User: The target is a bacterial DUF2267 domain-containing protein, or one domain of it: MDKLTFIKHVMEHANIQDQQAAERGVQIVFSLLSYRLTEEEQSDVAAQLSPDLKRMWNNRVWAANFYRLSGRRLKYRHLIELMSLVDNEIKREGLPINAEAITKAVFHVLKEHISQGESNDIALMLPGEIRDFYKAA
The starting binder is a nanobody: EVQLVESGGGLVQPGGSLRLSCAASGGTLSSEGAGWFRQAPGKEREFVAAISRDRDKKAYADSVKGRFTISADNSKNTAYLQMNSLKPEDTAVYYCAKPKSALSLDWGQGTLVTVSS

Predicted starting complex, target first:
């Protein structure tokens, strides 16, 4: 699945009309997801993506890993914390999208396009409430 | 507010070298990691290199490994990107970055690097 098709599926599931806003929403969710993954899992996800989607994923991975390299740690365990992080970035950028809707849509579309084994590995890296949300998405 | 100012860009022939500098003002770089990104015409900004706060870890994009080296001099509040064996594909505006929040970076204004014969 190429990047454009991925974004269009996300728009469909989240009822988003603005493609540029949807793309930014995807990038925000990828960044936050990358924070929970090891470098190995980040690489395993990238290996299952088309070249243009892989580039987008890897750019988010490097931004997240850059934050870690700076000695900073992003902690979130509860679903409300994840939603607040997504919503804060949405509001900072003035995006006309809903935080829960975009997060659920991205998780859903990602799971359709990676292996069941990789999806299970991602779920194991997520805290309990967020793991349940990811599995139900 | 921290300001980041890049310098050292220019025109260079393939196989040549440049050293980019990123000076921070209005704050310190020594308490943060530092990194370099680049944007070629018509493309998204992409990661190039990063160095940890303690300067003991470095990361590079696959396209520049073995050719580029990131470093920092805390006494000068400056990060550097040494670029060797430059290729036409390295032509881009190069941006210095530091963390601002978990999902955002502070950026410099950029410095243009053109690799052309």
């Amino acid at each position: 699945m190429d990047k454009l098709t991925f974004i269009k599926h996300v728009m469909e599931h989240a009822n988003i009309q603005d493609q540029q806003a949807a793309e930014r929403g995807v990038q925000i969710v990828f960044s936050l997801l990358s924070y929970r993954l090891t470098e190995e899992e980040q690489s395993d996800v990238a290996a299952q993506l088309s070249p243009d989607l892989k580039r987008m994923w890897n750019n988010r991975v490097w931004a997240a890993n850059f934050y870690r390299l700076s000695g900073r740690r992003l902690k979130y365990r509860h679903l409300i914390e994840l939603m607040s992080l997504v919503d804060n970035e949405i509001k900072r950028e003035g995006l006309p999208i809903n935080a829960e809707a975009i997060t659920k849509a991205v998780f859903h579309v990602l799971k359709e396009h990676i292996s069941q084994g990789e999806s299970n590995d991602i779920a194991l890296m997520l805290p309990g409430e967020i793991r349940d949300f990811y599995k139900a998405a | 507010e921290v300001q980041l100012v890049e310098s050292g860009g220019g025109l260079v022939q393939p196989g040549g070298s440049l050293r980019l500098s990123c000076a921070a003002s209005g704050g310190t770089l020594s308490s943060e990691g530092a990194g370099w990104f680049r944007q070629a015409p018509g493309k998204e900004r992409e990661f190039v290199a990063a160095i940890s706060r303690d300067r003991d870890k470095k990361a590079y994009a696959d396209s520049v490994k073995g050719r580029f080296t990131i470093s920092a001099d805390n006494s000068k509040n400056t990060a550097y990107l040494q670029m060797n064996s430059l290729k036409p594909e390295d032509t881009a505006v190069y941006y210095c970055a530091k963390p601002k929040s978990a999902l955002s970076l502070d950026w410099g204004q950029g410095t243009l690097v053109t690799v052309s014969s």
Where do they meet?

Advisor: On a mostly helical surface. The binder's CDR2 and framework cover target Trp62, Phe66 and Leu69, while CDR3 reaches Leu32, Tyr67 and Leu74, and binder Glu32 forms a salt bridge with target Arg72. Numbering is sequential along each chain, not an antibody scheme. All structures are computed, and each outcome comes from comparing predicted interfaces rather than from measurement.

User: What does the binder change p.Lys57Ile do in CDR2?

Advisor: The modelled interface deteriorates. Lys57 rests against target Leu69, but with isoleucine the binder has no reliable placement. A branched side chain may fit less well than flexible lysine.

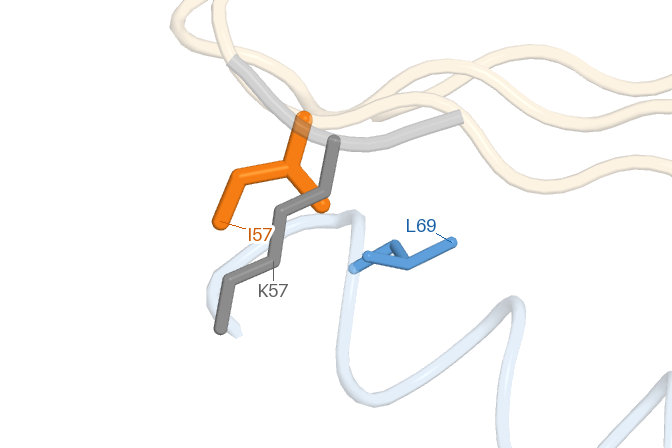
p.Lys57Ile beside target Leu69, with the old side chain gray, the new one orange and target residues blue. Here and below, any dashes link polar atoms that lie close in one sampled model; the discussion ignores those that don't recur across predictions.

User: And p.Ser101Tyr, in CDR3?

Advisor: Predicted affinity holds about level, so the parent sequence, the best design so far, stays. Serine grazes target Tyr67, Arg72, Glu89 and Arg92. Tyrosine lies against Arg92, but binder Lys57 loses its contact with Leu69, possibly offsetting that.

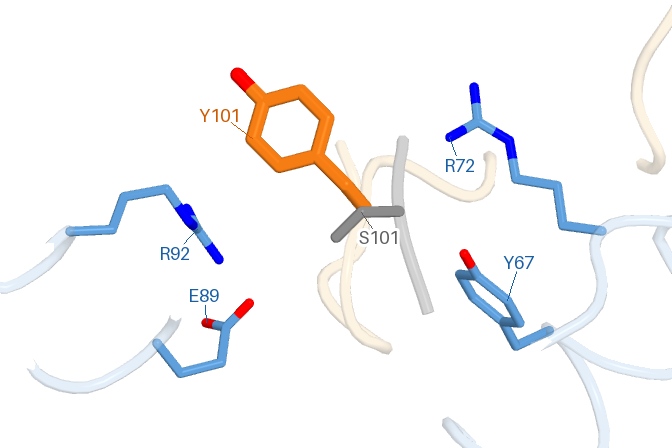
p.Ser101Tyr with target Tyr67, Arg72, Glu89 and Arg92.

User: What about p.Ala97Val, at the base of CDR3?

Advisor: It scores roughly even with the parent sequence and is not kept. Valine turns a faint contact with target Phe66 into real packing. Binder Gly33 gains a backbone hydrogen bond to target Ser70, while binder Arg45 loses one to Asn59.

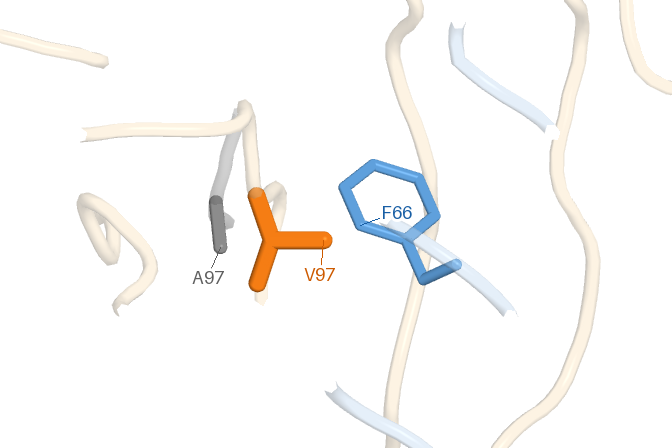
p.Ala97Val next to target Phe66.

User: How does p.Leu103Gly fare in the same loop?

Advisor: The modelled interaction gets weaker. Leucine sits against target Leu32 and Glu89, and with glycine the complex becomes uncertain. Removing the side chain probably costs a hydrophobic anchor and loosens the loop.

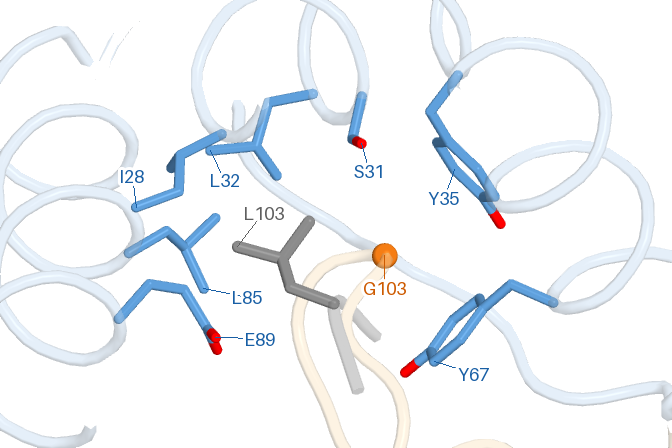
p.Leu103Gly among target Ile28, Leu32, Tyr67 and Glu89.

User: What happens with p.Gly35Arg in CDR1?

Advisor: Predicted affinity falls. Gly35 just brushes target Phe66, and the arginine variant has no dependable binding mode. A long, charged side chain may find no room beside that ring.

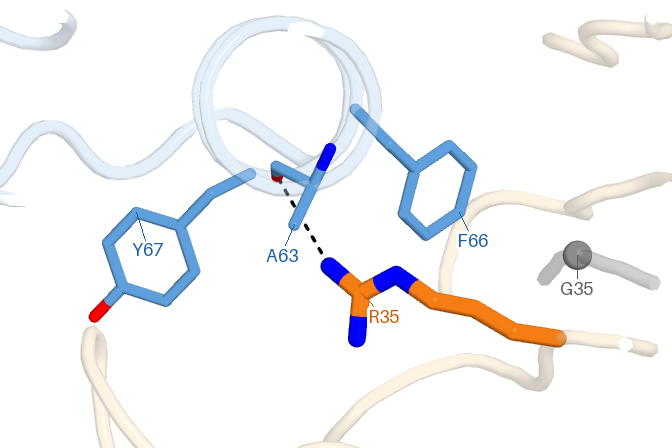
p.Gly35Arg near target Ala63, Phe66 and Tyr67.

User: And p.Gly35Met?

Advisor: This also scores below the parent sequence. The light contact with target Phe66 again gives way to an uncertain complex. Methionine is uncharged, so size is the likelier shared problem.

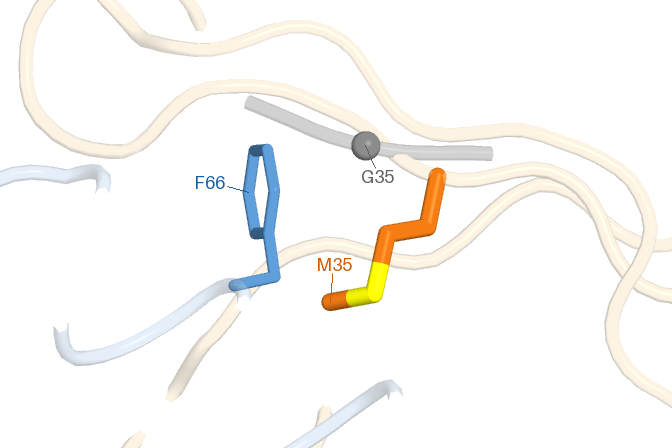
p.Gly35Met beside target Phe66.

User: What does p.Gly33Ala do nearby?

Advisor: The modelled interface improves, and this becomes the parent sequence. Glycine only skims target Phe66 and Ser70, whereas alanine nestles against both and against Leu69. Its methyl group seems to fill a small hollow.

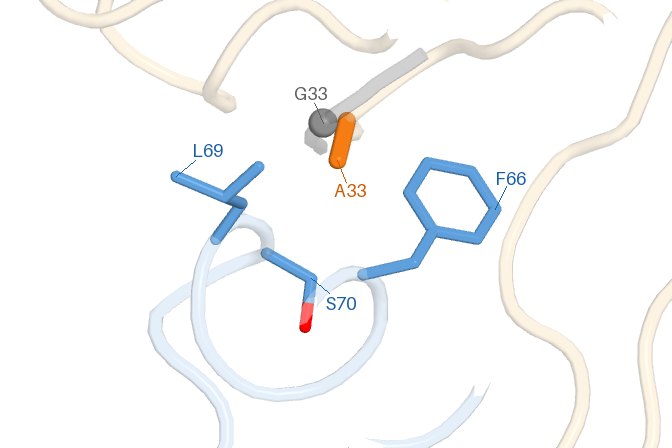
p.Gly33Ala with target Phe66, Leu69 and Ser70.

User: How about p.Leu103Val?

Advisor: Predicted binding is essentially unchanged, and leucine stays. Valine keeps the contacts with target Leu32 and Glu89, adding Ser31 and a backbone hydrogen bond to Arg60. A smaller hydrophobic side chain apparently suffices where glycine does not.

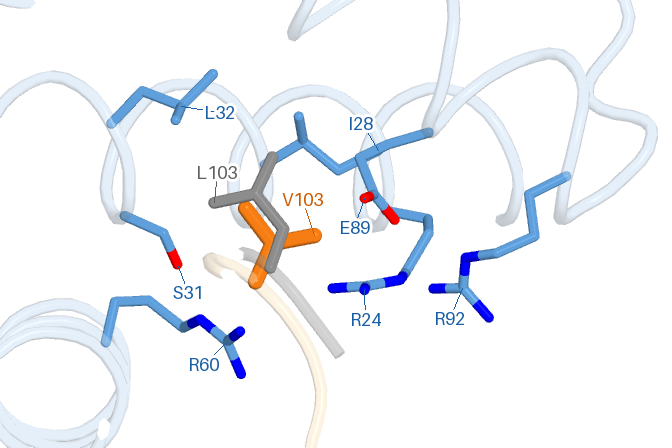
p.Leu103Val with target Ser31, Leu32, Arg60 and Glu89.

User: What comes of p.Ala102Phe together with p.Leu103Phe?

Advisor: Predicted affinity rises, and both changes enter the parent sequence. Ala102 contacts target Leu74 alone, while Phe102 also reaches Ser31, Leu32, Tyr35, Ala64 and Tyr67. Phe103 retains Leu32 and Glu89, adding Ile28, Ser31 and a backbone hydrogen bond to Arg24. The rings plausibly fill a largely hydrophobic pocket, though neither can be credited separately.

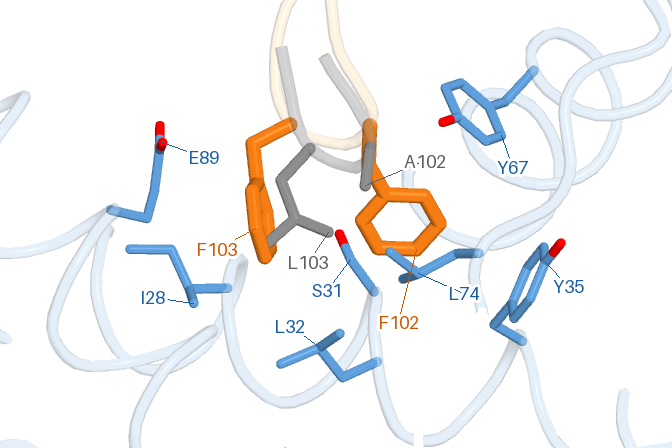
p.Ala102Phe and p.Leu103Phe among target Ile28, Leu32, Tyr35, Tyr67 and Leu74.

User: And p.Phe102Tyr?

Advisor: It brings a large predicted loss. Of phenylalanine's partners, tyrosine keeps only target Leu74 and picks up Leu85, while binder Phe37 loses contact with Phe66. The pocket may not accommodate the polar hydroxyl, forcing the ring to shift.

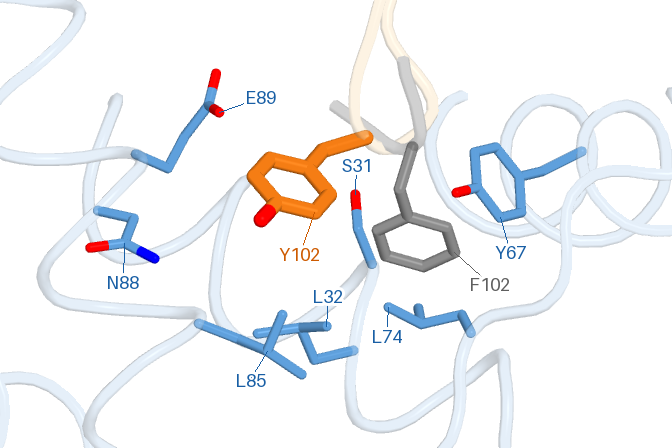
p.Phe102Tyr with target Leu32, Tyr67, Leu74 and Leu85.

User: What is the effect of p.Ser104Val in CDR3?

Advisor: The modelled interaction gets stronger, so Val104 is carried forward. Serine hardly reaches target Arg92, but valine lies against it, perhaps using the nonpolar stretch of the arginine side chain. Binder Phe103 gives up its Ser31 contact.

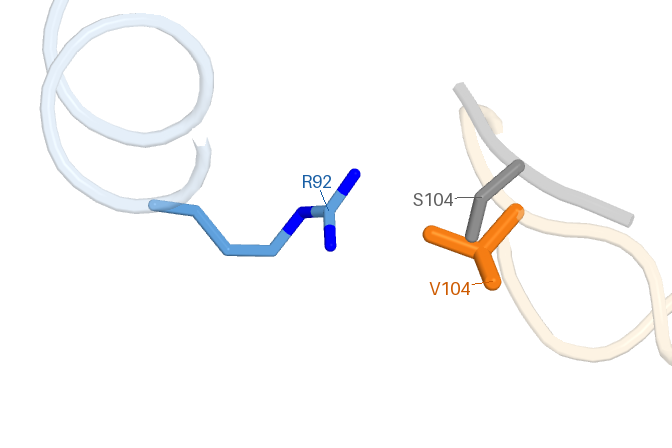
p.Ser104Val beside target Arg92.

User: Back in CDR1, what about p.Gly35Leu?

Advisor: Predicted affinity falls sharply. Where glycine lightly meets target Phe66, leucine leaves the binder without a credible placement. Alongside arginine and methionine, this suggests too little space, whatever the chemistry.

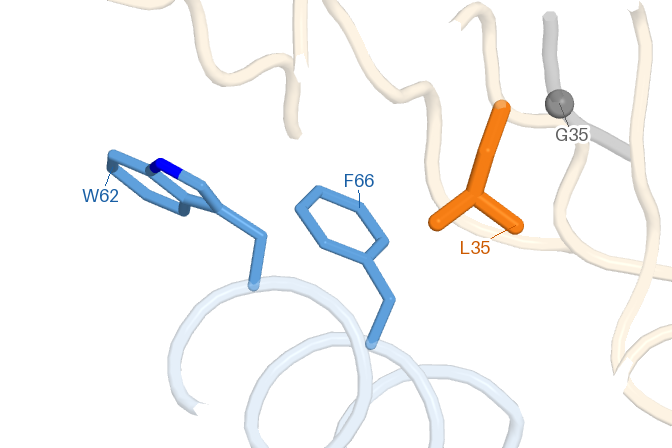
p.Gly35Leu near target Trp62 and Phe66.

User: How does p.Leu105Phe do in CDR3?

Advisor: It scores above the parent sequence and replaces it. Leucine contacts target Phe66, whereas phenylalanine covers Ala63 too, and binder Ala97 now meets Phe66. The broader ring probably seals this hydrophobic patch more fully.

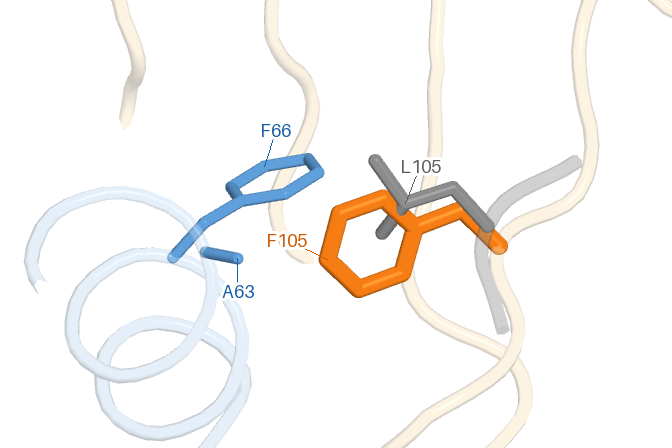
p.Leu105Phe with target Ala63 and Phe66.

User: And p.Ala33Gln?

Advisor: The modelled interface deteriorates markedly. Glutamine touches the same target residues as alanine, Phe66, Leu69 and Ser70, and binder Lys100 gains a backbone hydrogen bond to Arg72, so the contacts do not explain the result. Crowding or burial of the polar amide is possible.

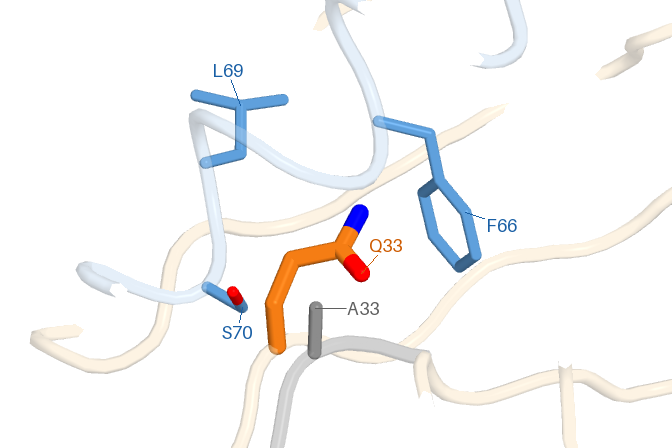
p.Ala33Gln with target Phe66, Leu69 and Ser70.

User: What about p.Ala33Glu combined with p.Ala50Pro in CDR2?

Advisor: The pair scores far below the parent sequence. Both alanines lie against target Phe66, with Ala33 also meeting Leu69 and Ser70, but the variant's placement is unreliable. Glutamate could bury a charge and proline could distort the strand; their effects cannot be separated.

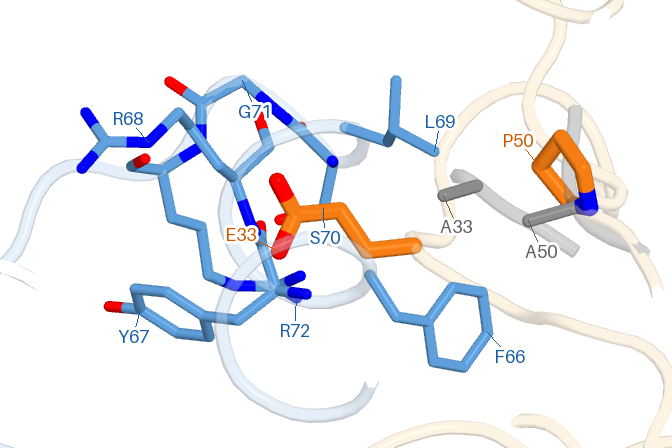
p.Ala33Glu and p.Ala50Pro, laid onto the earlier design's pose, near target Phe66, Leu69 and Ser70.

User: What does p.Ser52Asp do in CDR2?

Advisor: It gives a predicted loss. Aspartate contacts target Leu69 as serine does, and binder Arg53 gains a hydrogen bond to the Ser70 backbone, but binder Lys57 loses Leu69. A negative charge may sit poorly against that leucine.

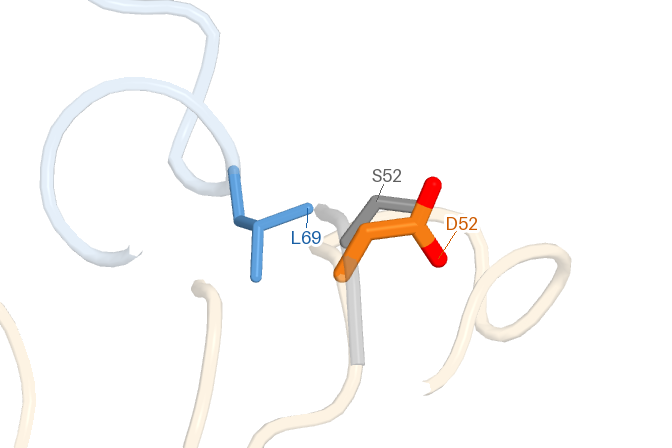
p.Ser52Asp beside target Leu69.

User: Which design comes out best overall?

Advisor: The one carrying p.Gly33Ala, p.Ala102Phe, p.Leu103Phe, p.Ser104Val and p.Leu105Phe. It scores far above the start, with a confidently predicted interface.
Its sequence is: EVQLVESGGGLVQPGGSLRLSCAASGGTLSSEAAGWFRQAPGKEREFVAAISRDRDKKAYADSVKGRFTISADNSKNTAYLQMNSLKPEDTAVYYCAKPKSFFVFDWGQGTLVTVSS

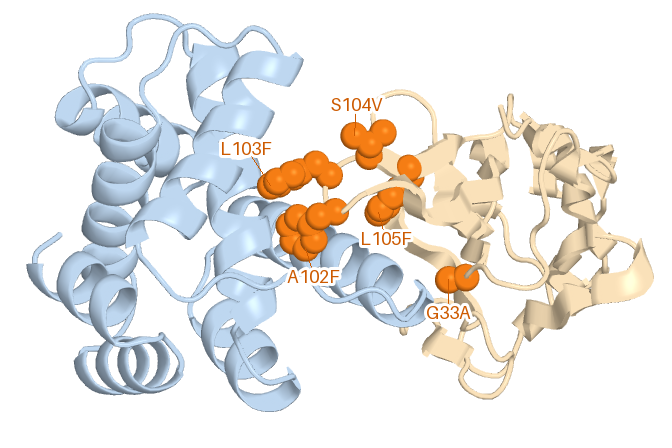
The whole final complex, with the target pale blue, the binder pale orange and side chains that differ from the start as orange spheres.

User: So what does this target want from a binder?

Advisor: The predictions favor close hydrophobic packing in two areas. Around target Phe66, they favor small binder residues, Ala33 and Gly35, with a larger ring at 105. In the pocket lined by target Ile28, Leu32, Tyr35, Tyr67 and Leu74, they favor the pair Phe102 and Phe103, with Val104 against nearby Arg92. Binder Phe47 on target Trp62, Ser52 and Lys57 on Leu69, and the salt bridges from binder Glu32 to Arg72 and Glu44 to Lys3 appear in both the starting and final models.

The predictions disfavor bulk at binder position 35, a long polar side chain at 33, tyrosine at 102, glycine at 103, aspartate at 52 and isoleucine at 57. Extra packing at 97 or 101 brings no clear predicted gain.